Engineer: The binder covers a mostly helical surface of a DUF2508 domain-containing protein from Caloranaerobacter, where hydrophobic side chains lie among charged ones.

The target sequence is: MKTLLNVNNLLVNMKDKLIHHKSNEEEFFKALKMAHFEWKEAENYFQNVTDPDLIDFAIYNMEAAKTKYIYLLKEARKKGIKASV

The starting minibinder, 93 residues long, is: MSVEEAERIMRSFPQYVRAFRLLYRAAGGDEEKRRKVKEILKEAVRVYDEKGDEAFEEFVENSELGPSVQKVVRKLEEGEDEEDIIEEARKEQ

How do the two meet?

Analyst: All the structures and effects here are predictions from a structural model, plausible but unconfirmed by measurement. On binder helix 1, F13, P14 and V17 cover target M62, E63, K66 and I70. Binder R18 and R21 form salt bridges with target E63, and binder Y24 lies across target I55, D56 and I59. On helix 2, binder L41, K42 and V45 cover the area around target F46, Q47 and M62, while binder Y48 meets target W39.

Engineer: What happens with F13W and R46K?

Analyst: The pair is predicted to be neutral. The larger ring keeps target M62 and K66 and adds E63, while binder position 46 only grazes target Q47 with either side chain. The binder's N-terminus gains contacts, but its P14 and V17 lose some, which may offset that. The starting design remains the parent, the best so far and the base for the next mutant.

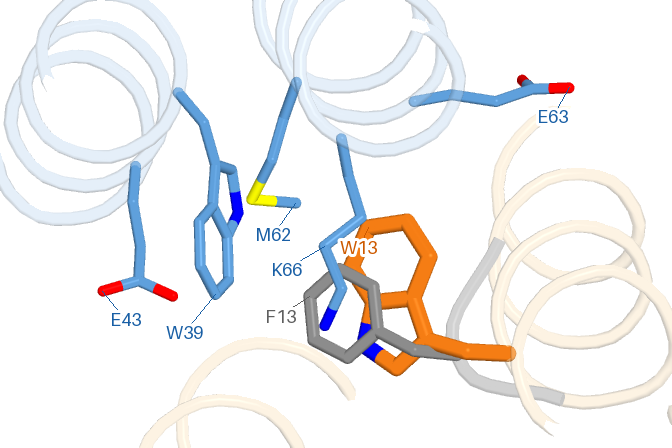
F13W, with the old side chain in gray, the new one in orange, and target W39, E43, M62, E63 and K66 in blue. Dashes in these pictures mark polar contacts in a single prediction; the text follows the consensus of the predictions, so the two can differ.

Engineer: And R21H with R25N, both on helix 1?

Analyst: Predicted affinity falls sharply, so neither is kept. In the parent, R21 lies against target I59 and Y60 and pairs with E63, while binder R25 rests on target D56. The mutant has no reliable placement on the target. Two shorter, largely uncharged side chains probably suit this acidic stretch poorly, though their effects cannot be separated.

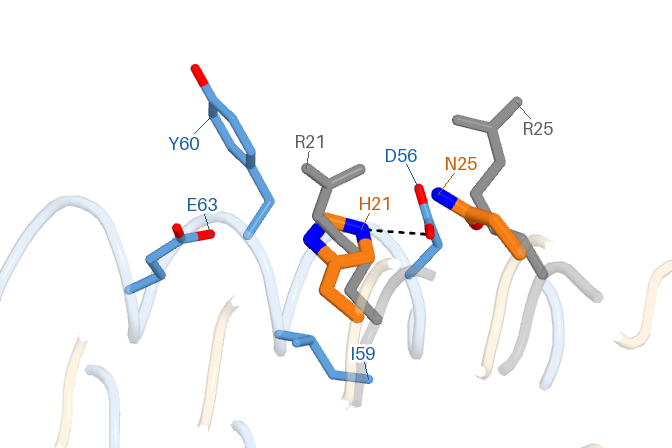
R21H and R25N beside target D56, I59, Y60 and E63.

Engineer: What about M10G, F13W and P14V, earlier in that helix?

Analyst: This mutant is predicted to bind better and becomes the parent. W13 reaches target W39 as well as M62 and K66. V14 keeps target K66 but gives up I70, and position 10 stays at the fringe. Binder V3 gains target R77, while binder V17 loses its contacts. Replacing proline may let the helix settle differently around the tryptophan. F13W brings no gain alongside R46K, so the credit goes to the combination.

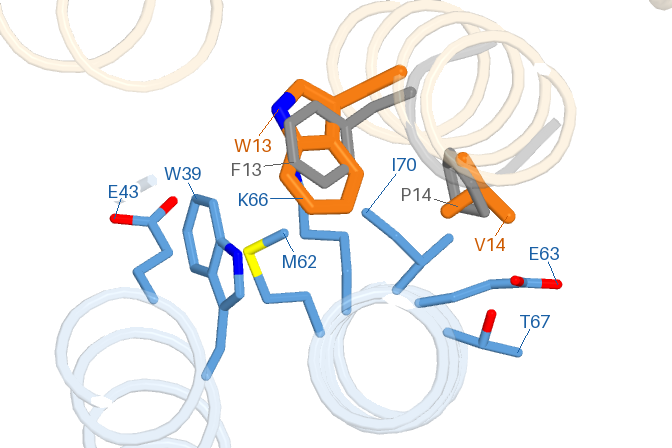
F13W and P14V among target W39, E43, M62, E63, K66, T67 and I70.

Engineer: How does that parent respond to M1W and Y48I?

Analyst: Predicted affinity decreases steeply, and the parent stays. Binder M1 touches target V85 and binder Y48 leans on target W39, but neither replacement holds a steady contact. A short, branched isoleucine plausibly cannot replace a ring against tryptophan, although M1W may share the cost.

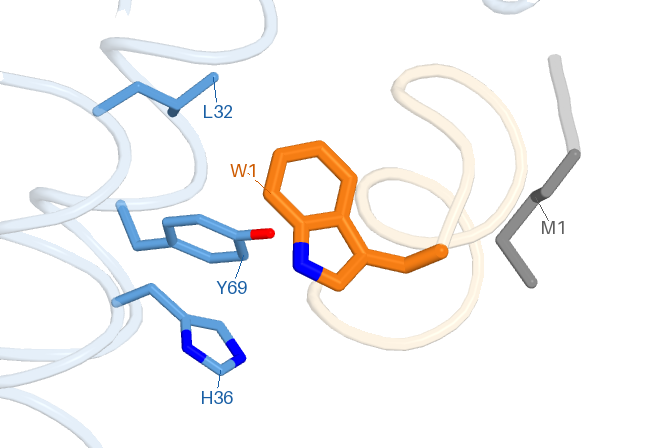
M1W with target L32, H36 and Y69, the old binder overlaid on the new pose.

Engineer: What do K38A on helix 2 and D53I on helix 3 do?

Analyst: They are predicted to be beneficial, and both carry forward. Alanine keeps the contact with target I55 but loses the lysine's hydrogen bond to the backbone of target V49, which binder K42 now supplies. Binder position 53 has no lasting target contact before or after, so any contribution from it is probably indirect. Trimming one lysine may make room for the other, but neither change is isolated.

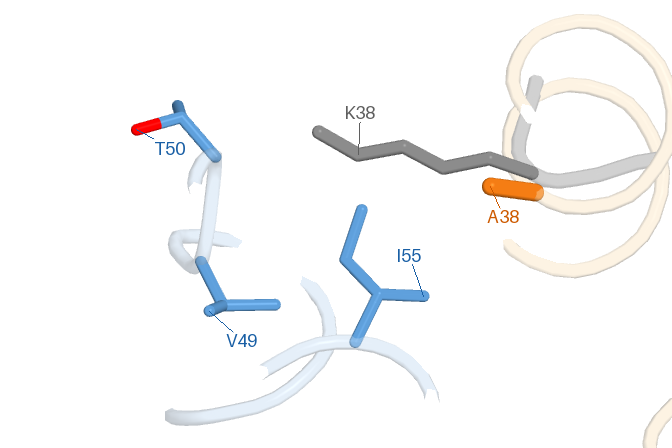
K38A near target V49, T50 and I55.

Engineer: What comes of R34K with E57Q?

Analyst: Predicted affinity is about level, so the parent stands. Binder R34 touches target P52, hydrogen-bonds to its backbone and forms a salt bridge with target D53. Lysine keeps none of that, which suggests these edge contacts add little. Binder position 57 stays off the interface.

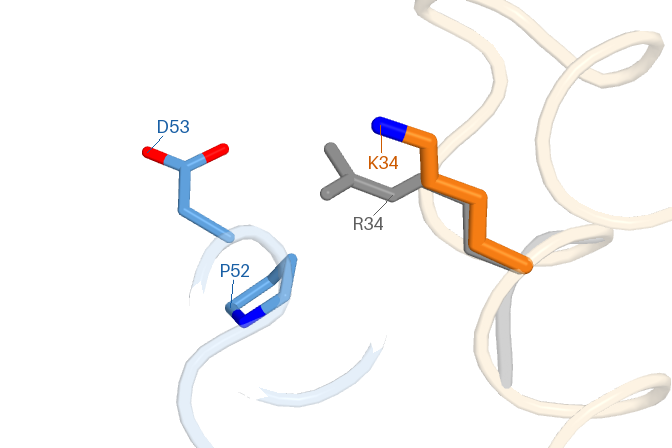
R34K beside target P52 and D53.

Engineer: And R21M together with E31Q?

Analyst: They are predicted to be neutral and are not adopted. Methionine loses the salt bridge to target E63 but still covers target I59 and Y60, and binder V14 picks up a contact with that glutamate. Position 31 only brushes target P52 either way. The arginine's long hydrocarbon stem may matter more here than its charge.

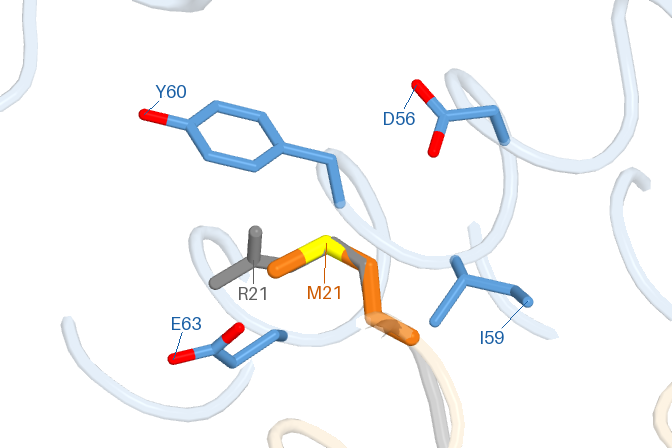
R21M with target D56, I59, Y60 and E63.

Engineer: What about W13Y, Y24M and K42R?

Analyst: The set is expected to hurt, so the parent is retained. Y13 hydrogen-bonds to target W39 and E43 but leaves M62. M24 loses the tyrosine's hydrogen bond to the target P52 backbone and only skims target I55, D56 and I59. R42 preserves most of the lysine's contacts. Thinner hydrophobic packing at binder positions 13 and 24 is a likely cause, apparently outweighing the new polar contacts.

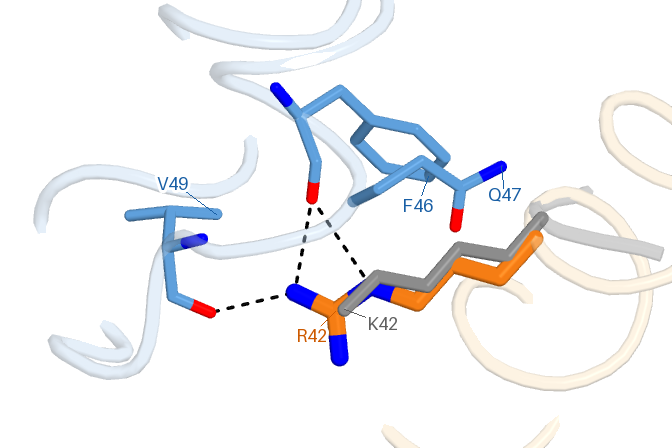
K42R beside target F46, Q47 and V49.

Engineer: How do A6V on helix 1 and L41K on helix 2 fare?

Analyst: They are predicted to be strongly deleterious and are dropped. No dependable bound arrangement emerges. In the parent, A6 is peripheral, near target L73 and V85, whereas binder L41 sits against target F46 and I59. Putting a charge into that hydrophobic patch is the likelier problem, since lysine would shed water with little in return.

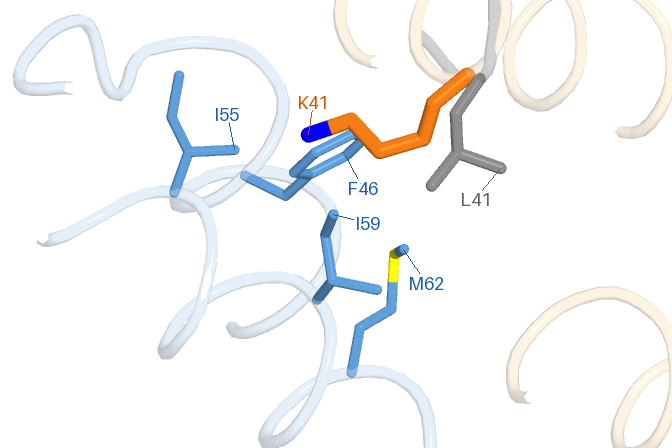
L41K, overlaid on the earlier design's pose, with target F46, I55, I59 and M62.

Engineer: Suppose the changes are Q15L, R34K and E61K.

Analyst: Predicted affinity hardly moves, and the parent stays. Binder positions 15 and 61 have no steady target partner in either form. K34 again gives up target P52 and D53 without evident cost, supporting the idea that the arginine is dispensable.

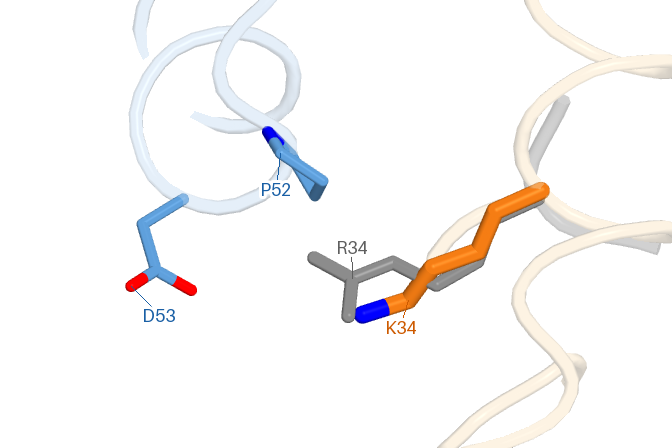
R34K near target P52 and D53.

Engineer: What is expected of S2A, R21H and K42E?

Analyst: That mutant is predicted to bind worse and is set aside. H21 retains target I59 and Y60, trading the salt bridge with target E63 for a hydrogen bond to D56. E42 still touches target F46, but its side chain cannot donate the lysine's hydrogen bonds to the backbone of target Q47 and V49. A carboxylate probably suits those carbonyls poorly, though histidine may contribute too. Binder position 2 makes no stable contact.

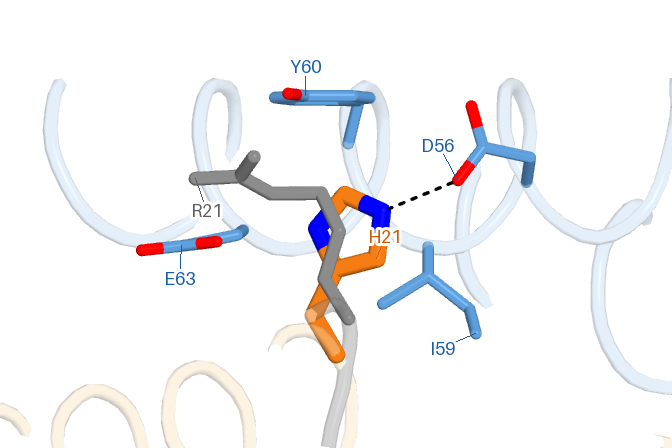
R21H among target D56, I59, Y60 and E63.

Engineer: And R21F, Y24M and V45R?

Analyst: Predicted affinity falls a long way, so none is kept. With no trustworthy pose, only the parent's contacts offer clues. Its V45 fits against target E43 and M62, where arginine may be too bulky despite the nearby acid. The other changes remove the groups that bond to target E63 and the P52 backbone, so all three could matter.

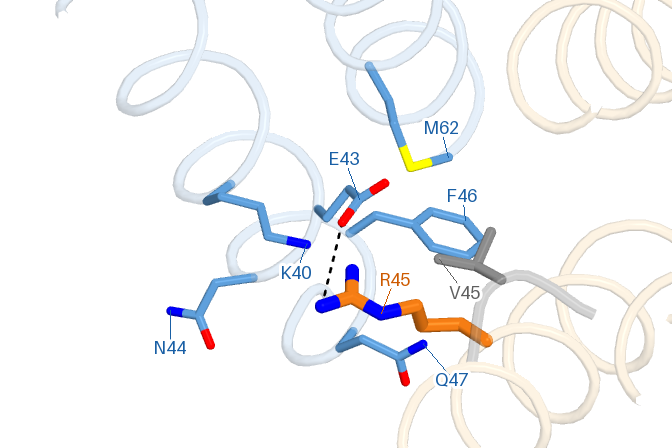
V45R with target K40, E43, N44, F46, Q47 and M62.

Engineer: What about L41F and Y48H, both on helix 2?

Analyst: They are expected to hurt badly, and the parent is unchanged. F41 keeps target F46 and I59 and adds M62, but H48 leaves target W39 and scarcely reaches K66. Losing the ring contact with tryptophan may be the main cost. Phenylalanine could also crowd its site, since more contact need not mean a better fit.

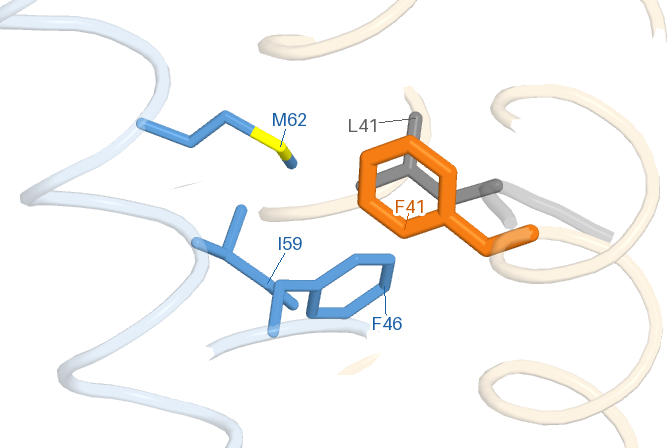
L41F against target F46, I59 and M62.

Engineer: How does a mutant with Y24K, K42L and I86L compare?

Analyst: It is predicted to bind far worse, cannot be placed with confidence, and is discarded. Y24K removes the ring covering target I55, D56 and I59, while K42L removes the amine that bonds to the target backbone. Binder position 86, on helix 5, is off the parent's interface. Weakening both contact helices at once probably accounts for the loss.

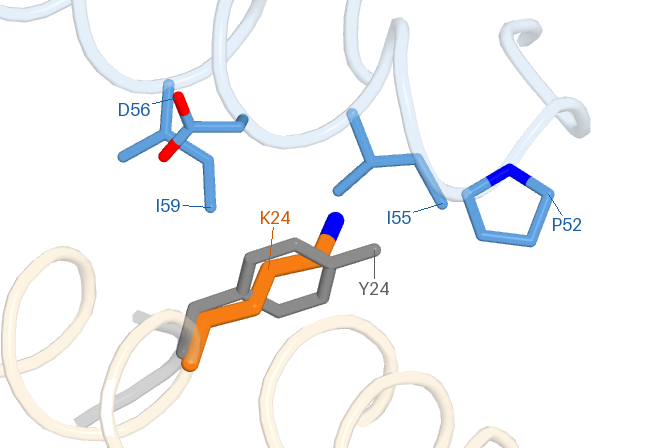
Y24K, superimposed on the earlier design's pose, with target P52, I55, D56 and I59.

Engineer: What happens with R46K, Y48F and F59Y?

Analyst: The trio is predicted to be neutral, so the parent holds. K46 touches target Q47 where arginine makes a hydrogen bond, and binder position 59 stays clear of the target. F48 rests on target W39 as tyrosine does, which suggests that the six-membered ring matters and the hydroxyl is optional.

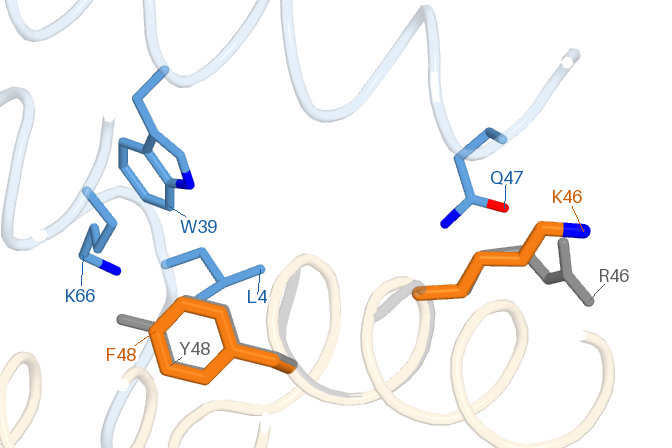
Y48F and R46K with target L4, W39, Q47 and K66, the old binder overlaid on the new pose.

Engineer: And Q15L, D30N and Q70E?

Analyst: Predicted affinity is essentially unchanged, and none carries forward. These binder positions lie on helix 1, a loop and helix 4, and none engages the target steadily before or after.

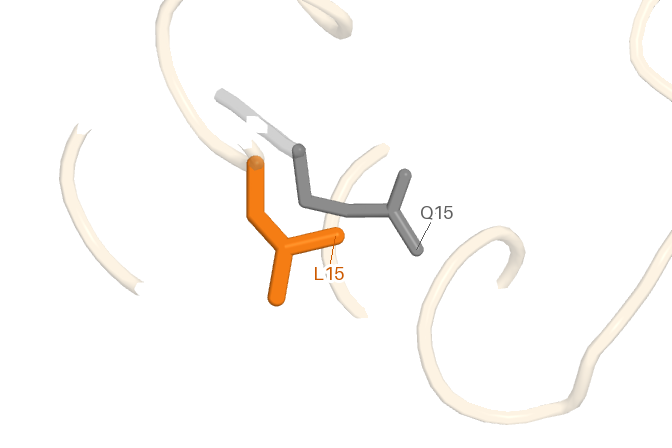
Q15L, with no target residue near enough to draw.

Engineer: What do E31V, L41F and K42I do on helix 2?

Analyst: Predicted affinity decreases greatly, so the parent stays. No convincing complex emerges. The parent's E31 is marginal, near target P52, but its L41 and K42 both press on target F46. A larger ring beside a branched residue may fit badly there, and the isoleucine side chain cannot hydrogen-bond to the backbone of target Q47 or V49.

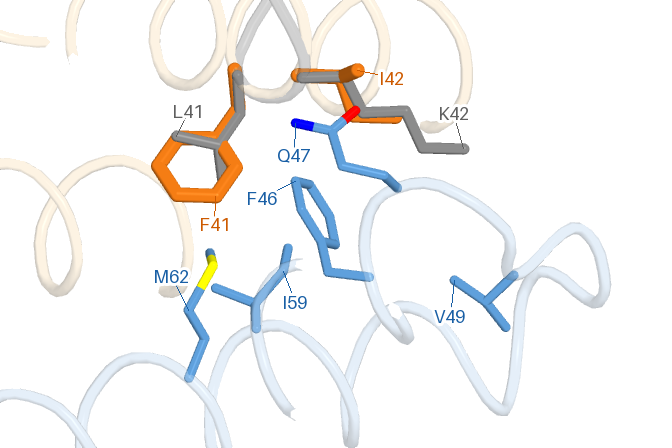
K42I and L41F, overlaid on the earlier design's pose, with target F46, Q47, V49, I59 and M62.

Engineer: What about Y24W with Y48M?

Analyst: The pair is predicted to be deleterious and is not kept. W24 holds target I55 and D56 but loses I59 and the hydrogen bond to the P52 backbone. M48 lets go of target W39, and binder R34 loses its salt bridge with target D53. Both sites seem to need a particular shape beyond hydrophobic bulk, although the cost cannot be divided between them.

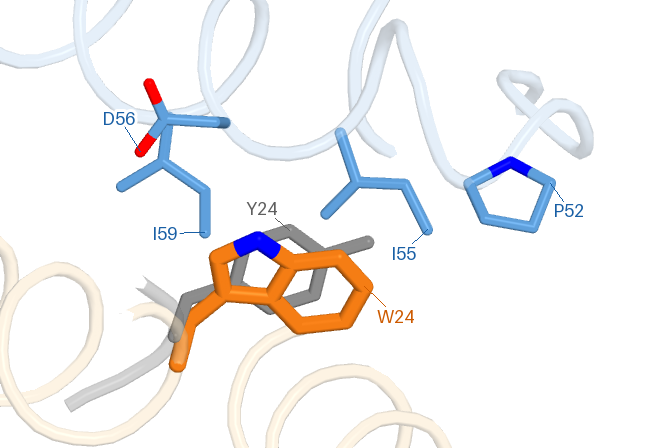
Y24W beside target P52, I55, D56 and I59.

Engineer: Which design is best overall?

Analyst: The one carrying M10G, F13W, P14V, K38A and D53I. It is predicted to bind far better than the start, with a confidently modelled interface.

Its sequence is: MSVEEAERIGRSWVQYVRAFRLLYRAAGGDEEKRRKVAEILKEAVRVYDEKGIEAFEEFVENSELGPSVQKVVRKLEEGEDEEDIIEEARKEQ

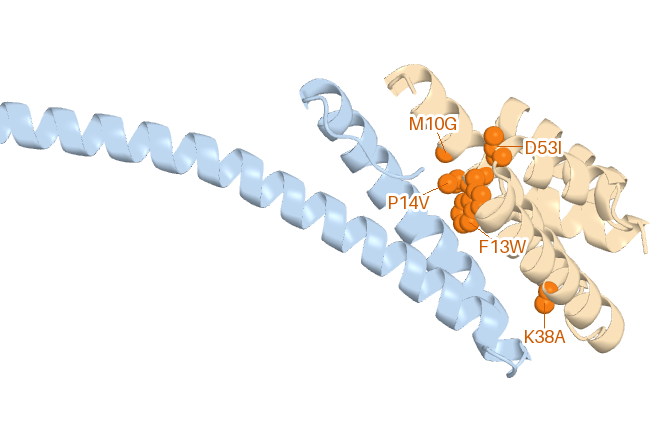
The whole final complex, with the target in pale blue, the binder in pale orange and side chains that differ from the start as orange spheres.

Engineer: So what does this target want from a binder?

Analyst: The predictions favor two helices covering its hydrophobic strip, with hydrogen bonds to exposed backbone at one end. Because the changes come in groups, each preference is an inference.

On binder helix 1, they favor W13 over target M62 and K66, in company with binder G10 and V14. Position 21 suits a long side chain, arginine or methionine, across target I59 and Y60. Position 24 suits tyrosine, which covers target I55 and I59 while bonding to the P52 backbone.

On helix 2, they favor a small residue at 38, seen together with D53I, then leucine at 41 against target F46 and I59, and lysine at 42 for the backbone of target Q47 and V49. A compact valine suits 45, and tyrosine or phenylalanine at 48 meets target W39. Binder positions 34 and 46 tolerate lysine.

The things to avoid are charge or extra bulk at binder 41 and 45, an acidic or purely hydrophobic residue at 42, histidine at 21, replacing the tyrosine at 24, and losing the six-membered ring at 48.